The site on this phage integrase family site-specific recombinase from Caballeronia poses a mixed chemical problem. Its strands and loops display arginines and lysines beside hydrophobic side chains, so a binder must accommodate charge and nonpolar surface close together. The binder here is an antibody Fv. All structures and effects on binding are estimates from modeling, and none has been tested by experiment.

Target: MPRYVEPKSELAFRNAKTGPKPYLLSDGQGLSLRIRPNGVKTWLLRYRRPGTGKENFLSLGPYPDVSLIEARRRAASARDLVREGTDPVEQ

Starting Fv: VH: EVQLVESGGGLVQPGGSLRLSCAASGFTFSKSEMSWVRQAPGKGLEWVSLINSSGKTFYADSVKGRFIISRDNSKNTLYLQMNSLRAEDTAVYYCARETDDGDALVWGQGTTVTVSS VL: DIQLTQSPSFLSASVGDRVTITCRASQGIDLFLAWYQQKPGKAPKLLIYGANNLQSGVPSRFSGSGSGTEFKLTISSLQPEDFATYYCQQAGDATPITFGQGTRLEIK

The two are predicted to dock like this:
Amino acid sequence: MPRYVEPKSELAFRNAKTGPKPYLLSDGQGLSLRIRPNGVKTWLLRYRRPGTGKENFLSLGPYPDVSLIEARRRAASARDLVREGTDPVEQ
Amino acid sequence: EVQLVESGGGLVQPGGSLRLSCAASGFTFSKSEMSWVRQAPGKGLEWVSLINSSGKTFYADSVKGRFIISRDNSKNTLYLQMNSLRAEDTAVYYCARETDDGDALVWGQGTTVTVSS
Amino acid sequence: DIQLTQSPSFLSASVGDRVTITCRASQGIDLFLAWYQQKPGKAPKLLIYGANNLQSGVPSRFSGSGSGTEFKLTISSLQPEDFATYYCQQAGDATPITFGQGTRLEIK
């Protein structure tokens, strides 16, 4: 069971190919790019809701409109909110 | 407020054609994924077609080759050209926008298509 | 294609009851499931997205749970306006988008 995912390059996300099913290309720390068969790529942050502990995804925006650098910045901000007890999906 | 208003439904004979329109407002239409979903009388929901923000199109097998989805981003309008209509195409046709969270649909009120002799 | 099967297909219940509707996916779809309410002659209305996120304006008596292949919609205390047909929808396979067959909830 891997605990750590190495960060990826912008090129890895740009060149990610569609498959027959949606999949997640992980950048670590809960950040992934979801690639859907229709070509849509969306940055998602997987986290646990403060208070309930239920697992959730936060959308951080579409690729490439939201760059890898910007997605990482948004993910860090959202993780800070979770750490402080605030659910970022409610922001 | 997101608004989706469908029009263009009506009564048409088998083999005929209709063009449905969906006027959109309250969101950035040009960056949105848009779908048509239909519901035959007394039946469940059936996805028909999708067009993504770059203009790539996808179709259910039941309509492939007969229906053409398109968009005009300058008019914030989604279209469905329906050709070679069959009785089984009789349904309420809904325009739907994929939410910014990416996994759900927001629906218009629908327009009714009746294919009957 | 991912098939969604709802259970029960039909449910009779009283105002004030707690009800649960189940949606099972033929393969794993993570959290990528939505729930809709549809009243006769009306368009479907989004209730729950991402398996467990309440859509804005939806009463808090509605809740969603589950992940992977099994999901539940719960209404904690039925109100008269909740008698409707409920659908689940998967977005784990972007095409085709698929829906459950529906659960019709009626007054006992």

Numbering is sequential along each chain. Binder residues are marked VH or VL, and unmarked residues belong to the target.

The first trial changes VL Phe32 to Thr and VL Asp93 to Ser. The phenylalanine, in CDR-L1, packs against Arg34, Leu44 and Phe57, while the aspartate, in CDR-L3, grazes Pro20 and Pro22. With these edits, the binder is predicted to bind far less tightly. No reliable pose emerges. Threonine probably cannot cover the ring's patch, though the two edits cannot be judged separately.

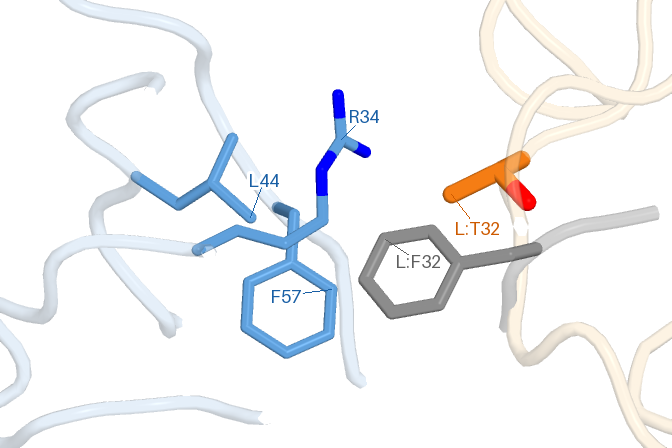
VL Phe32 to Thr beside Arg34, Leu44 and Phe57, with the old side chain gray, the new one orange and target residues blue. Each close-up shows one of several predicted models, with close polar atoms joined by dashes; the text counts only contacts that most of the models share.

Trial 2 changes VL Asn52 to Leu and VL Asn53 to Val in CDR-L2. Both asparagines hydrogen-bond to Arg49; the first also bonds to the Glu55 backbone, the second to Asn56. The predicted consequence for complex formation is a large loss. The binder cannot be placed with confidence, plausibly because hydrocarbon side chains cannot supply these bonds.

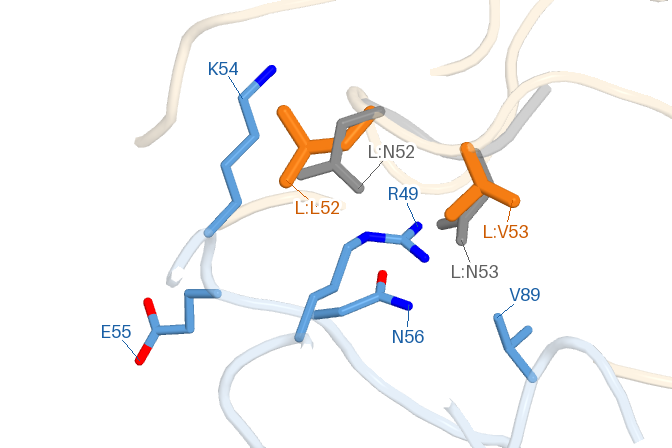
VL Asn52 to Leu and VL Asn53 to Val, laid onto the earlier pose near Arg49, Glu55 and Asn56.

Trial 3 changes VH Asp101 to Glu and VL Leu31 to Tyr. The aspartate, in CDR-H3, brushes Ser59, and the leucine, in CDR-L1, rests against Glu55, Asn56 and Phe57. Once these edits are introduced, the Fv becomes a much weaker binder in the model. Its pose is uncertain. Tyrosine may be too bulky, but the glutamate could also contribute.

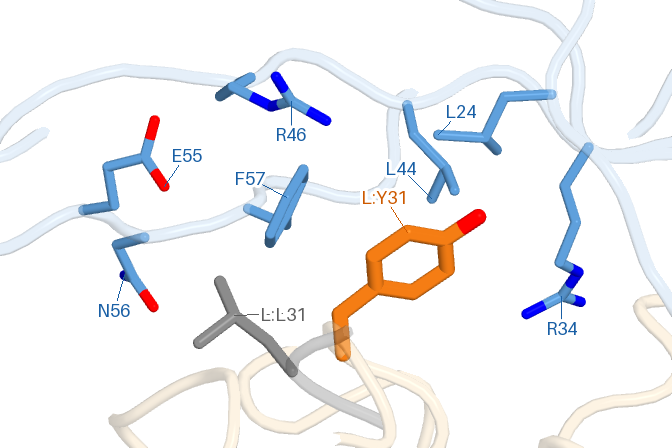
VL Leu31 to Tyr near Glu55, Asn56 and Phe57.

Trial 4 changes VL Asn53 to Leu and VL Asp93 to Glu, altering the partner of Arg49 and Asn56 and the light contact with Pro20 and Pro22. With this pair, predicted binding is far weaker. No dependable pose results. Since glutamate preserves the charge, the missing amide is the likelier, though unproven, cause.

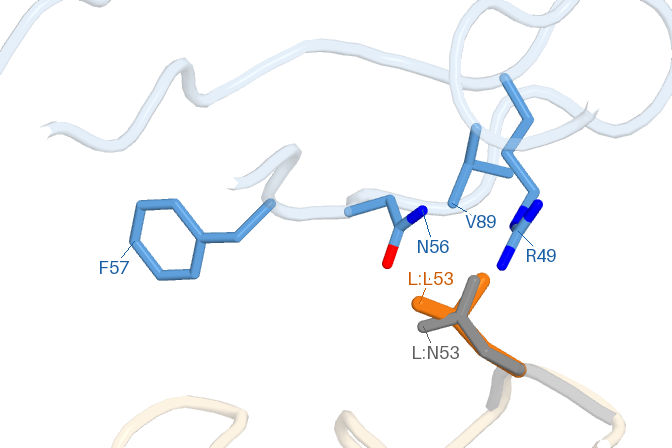
VL Asn53 to Leu, laid onto the earlier pose near Arg49 and Asn56.

Trial 5 changes VL Ala94 to Asp in CDR-L3, where alanine lightly touches Arg36, Pro37 and Asn38. The computed effect on complex formation is a large loss. The model offers no trustworthy pose, and the old contacts do not explain why.

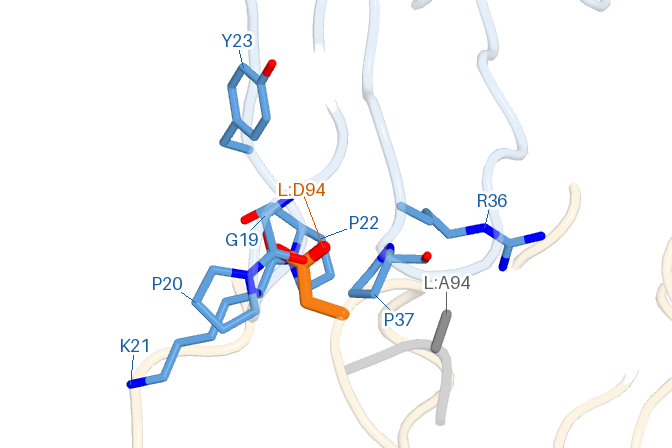
VL Ala94 to Asp, laid onto the earlier pose near Pro22, Arg36 and Pro37.

Trial 6 changes VL Ala91 to Glu, at a CDR-L3 position that skims Arg34 and Arg36. Once glutamate is introduced, the Fv is expected to be a much weaker binder. Its placement is unresolved. The charge suits arginine, but there may be too little room for the longer side chain.

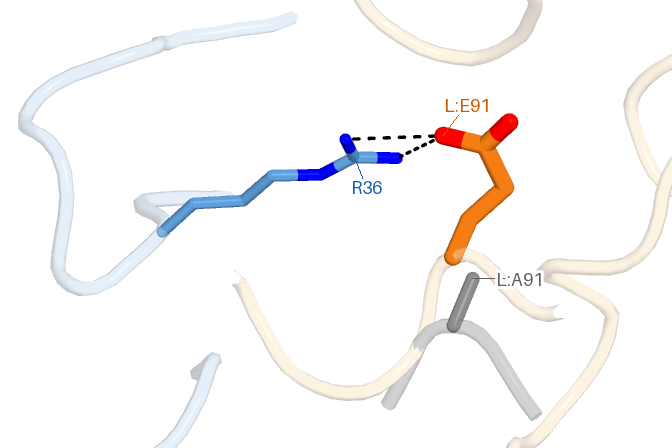
VL Ala91 to Glu near Arg36.

Trial 7 changes VL Asn52 to Glu, replacing the amide that links Arg49 and the Glu55 backbone. With this edit, the binder probably binds less tightly, although the prediction is uncertain. No pose is secure. Glutamate could attract Arg49, but its side chain cannot donate a hydrogen bond and may be repelled by Glu55.

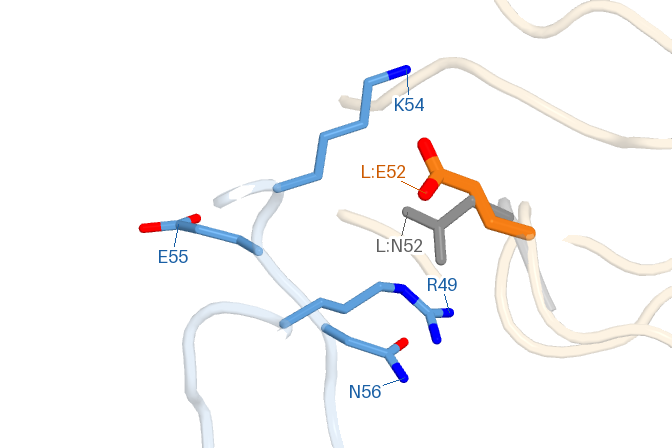
VL Asn52 to Glu near Arg49 and Glu55.

Trial 8 changes VH Asn52 to Asp and VL Asp93 to Leu. This asparagine, in CDR-H2, hydrogen-bonds to the Asn38 backbone, and the aspartate lies at the edge of Pro20 and Pro22. The modeled result is a large loss of binding. With no credible pose, the contacts cannot say which edit is responsible.

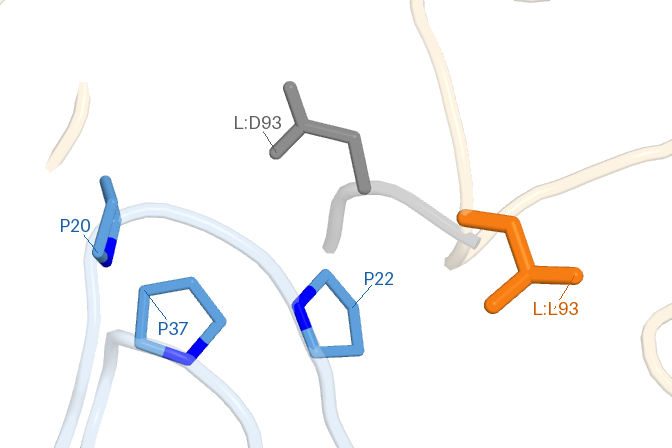
VL Asp93 to Leu near Pro20, Pro22 and Pro37.

Trial 9, still made from the starting design, changes VH Asn52 to Thr and VH Asp101 to Leu. The old residues bond to the Asn38 backbone and brush Ser59, respectively. Once these edits are introduced, the Fv becomes a far tighter binder by prediction, and this variant is the new running best. Threonine packs on Asn38 and Val40, while leucine lightly meets Arg34, Leu44, Phe57 and Ser59. Both seem to bring nonpolar surface to hydrophobic neighbors, but neither can be credited alone.

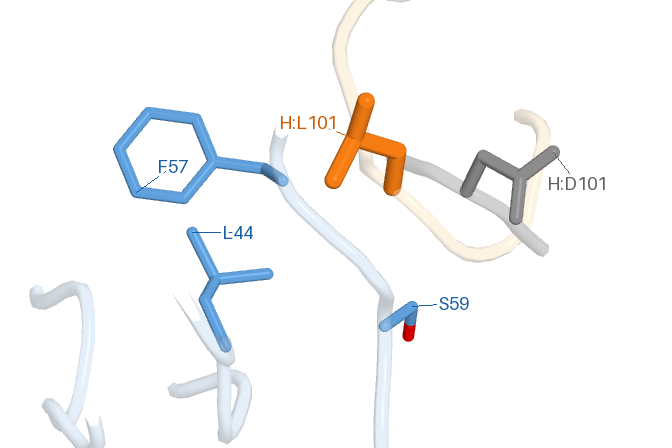
VH Asp101 to Leu beside Leu44, Phe57 and Ser59.

Trial 10 changes both VL Asn52 and VL Asn53 to Tyr, replacing the amides that engage Arg49, Glu55 and Asn56. With the tyrosines, predicted binding falls far below the running best. No convincing pose is found. Tyrosine can form hydrogen bonds, but its hydroxyl probably lies too far out to reproduce these.

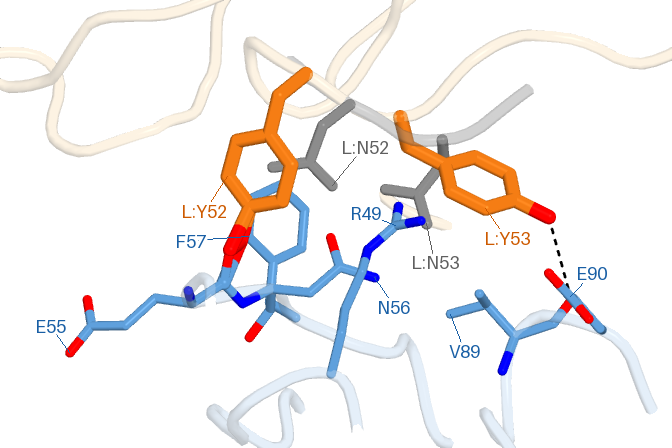
VL Asn52 to Tyr and VL Asn53 to Tyr near Arg49, Glu55 and Asn56.

Trial 11 changes VH Leu50 to Ile in CDR-H2, where leucine just reaches Asn38. The model shows essentially no difference in complex formation, and leucine stays. Isoleucine makes the same faint contact, suggesting that branching matters little here.

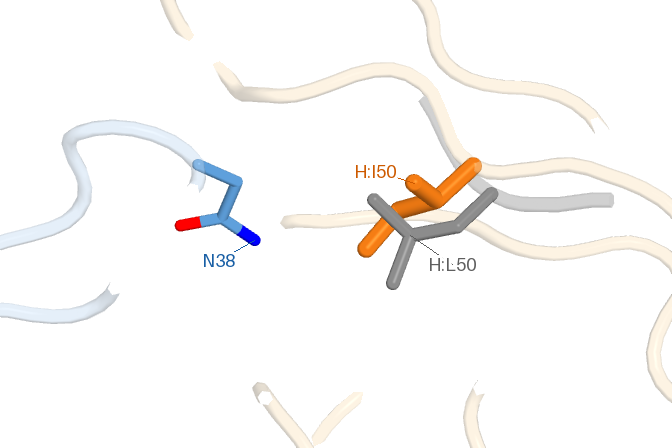
VH Leu50 to Ile beside Asn38.

Trial 12 changes VH Asp100 to Ser, at a CDR-H3 position whose backbone hydrogen-bonds to Ser59. Once serine is introduced, the binder is predicted to be neither tighter nor weaker, and aspartate stays. The bond survives, presumably because it needs no particular side chain, although a backbone bond from VL Ala91 to Arg34 is lost.

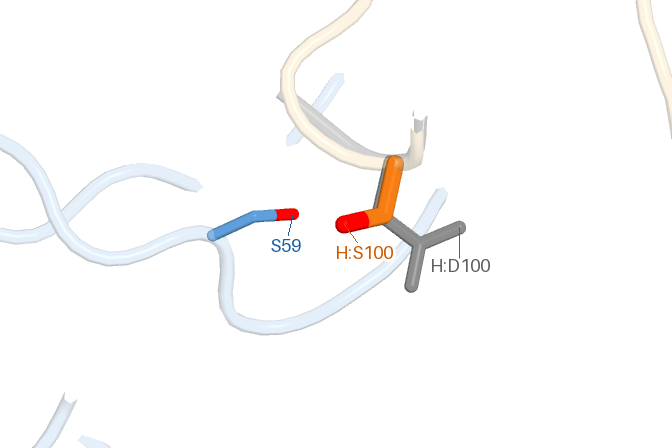
VH Asp100 to Ser beside Ser59.

Trial 13 changes VL Ala94 to Asp, this time in the running best from trial 9, where alanine grazes only Pro22. With this edit, the binder is predicted to bind more tightly, and the variant becomes the running best. The aspartate packs on Pro22 and forms a salt bridge with Arg36. Elsewhere, VH Leu101 settles against Phe57, VL Asp93 against Lys21, and the backbone of framework residue VL Gly64 bonds to Lys54. The same edit fared very badly in trial 5, so the two VH edits may position the loop to make use of the charge.

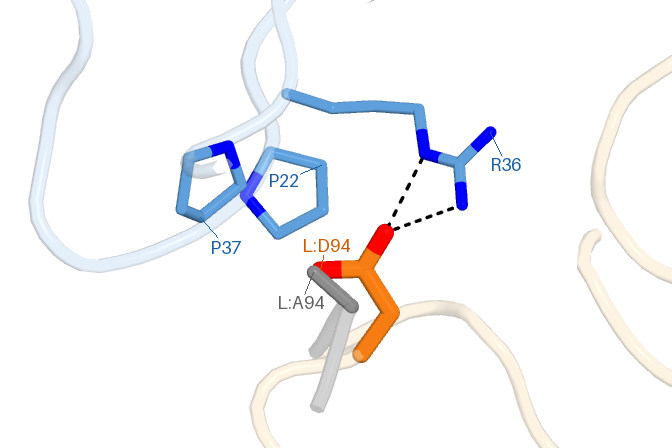
VL Ala94 to Asp beside Pro22, Arg36 and Pro37.

Trial 14 changes VH Gly102 to Thr in CDR-H3, where glycine makes slight contact with Arg34 and Arg36. The predicted consequence is a large loss of binding. Threonine only brushes Phe57. VH Asp103 gains salt bridges to both arginines, but VH Leu101 loses its packing on Leu44 and Phe57, and the VL Gly64 bond disappears. A side chain here seems to displace the neighboring leucine.

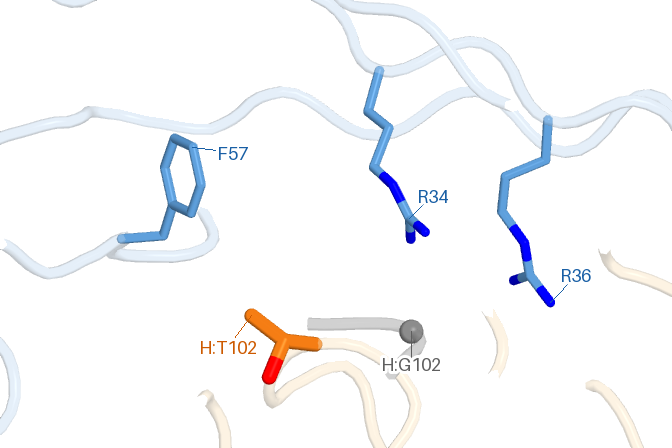
VH Gly102 to Thr near Arg34, Arg36 and Phe57.

Trial 15 changes VL Asn52 to Arg and VL Asn53 to Asp, putting charges in place of the amides bonded to Arg49, Glu55 and Asn56. Once they are introduced, the Fv is a far weaker binder in the model. The pose shifts, and both new residues merely graze Glu55. VH Leu101 loses Leu44, VL Leu31 loses Glu55, and VL Gly64 loses Lys54, suggesting that the amides help align the whole interface.

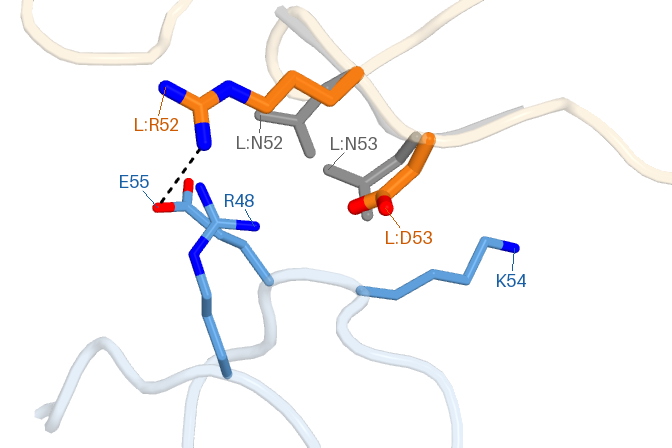
VL Asn52 to Arg and VL Asn53 to Asp near Arg48, Lys54 and Glu55, with the old binder laid onto the new pose.

Trial 16 changes VL Asp30 to Asn in CDR-L1, where aspartate forms a salt bridge with Arg46 and packs on Phe57. With this edit, the binder is expected to bind much less tightly. Asparagine keeps the packing but not the salt bridge, and contacts from VL Asp93 to Lys21 and VL Thr95 to Pro37 also lapse. Because the two side chains are so alike in shape, charge is probably what matters.

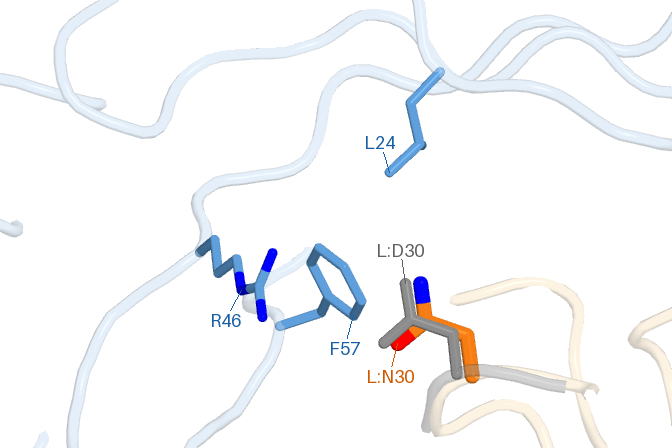
VL Asp30 to Asn beside Arg46 and Phe57.

Trial 17 changes VH Gly102 to Asn, next to Arg34 and Arg36. The computed effect on complex formation is a large loss. Asparagine packs on Arg36 and hydrogen-bonds to Thr42, but VH Leu101 leaves Leu44 and VL Thr95 leaves Pro37. As with threonine, the new contacts apparently cannot repay the disturbance to the loop.

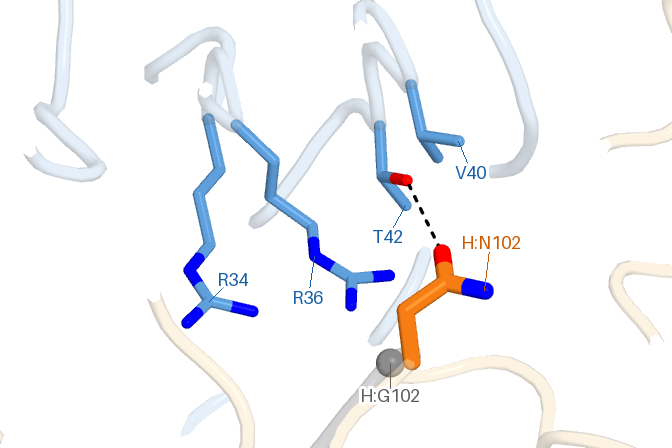
VH Gly102 to Asn near Arg34, Arg36 and Thr42.

The best design overall is that of trial 13, carrying VH Asn52 to Thr, VH Asp101 to Leu and VL Ala94 to Asp. It has a confidently modeled interface and is predicted to bind far more tightly than the starting Fv.

Final Fv: VH: EVQLVESGGGLVQPGGSLRLSCAASGFTFSKSEMSWVRQAPGKGLEWVSLITSSGKTFYADSVKGRFIISRDNSKNTLYLQMNSLRAEDTAVYYCARETDLGDALVWGQGTTVTVSS VL: DIQLTQSPSFLSASVGDRVTITCRASQGIDLFLAWYQQKPGKAPKLLIYGANNLQSGVPSRFSGSGSGTEFKLTISSLQPEDFATYYCQQAGDDTPITFGQGTRLEIK

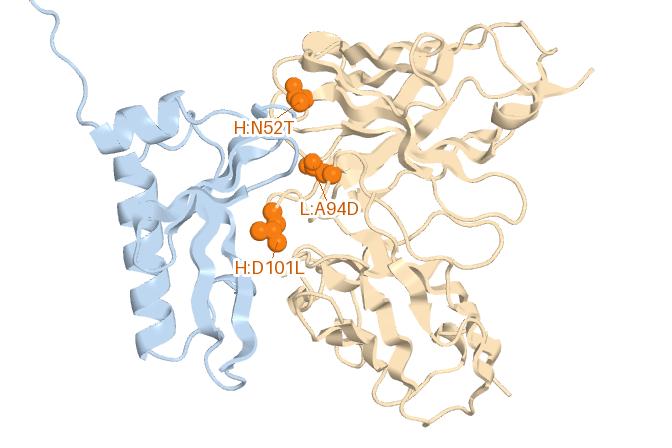
The whole final complex, with the target pale blue, the binder pale orange and side chains that differ from the start as orange spheres.

The predictions favor a hydrophobic center bordered by well-placed polar groups. VL Leu31, VL Phe32 and VH Leu101 cover the surface around Leu44 and Phe57, while VH Thr52 packs on Asn38 and Val40, though these positions were edited only in pairs. Acidic side chains suit VL position 30, facing Arg46, and VL position 94, facing Arg36, the latter only alongside the two VH edits. The unedited VH Glu98 and VH Lys31 add salt bridges to Arg36 and Asp65.

The models also favor small neutral amides at VL positions 52 and 53 for Arg49 and its neighbors, and glycine at VH position 102. VH positions 50 and 100 tolerate the modest changes tried. The changes to avoid are hydrophobic, aromatic or charged replacements for the CDR-L2 asparagines, glutamate at VL position 91, and new contacts made at the expense of the central packing.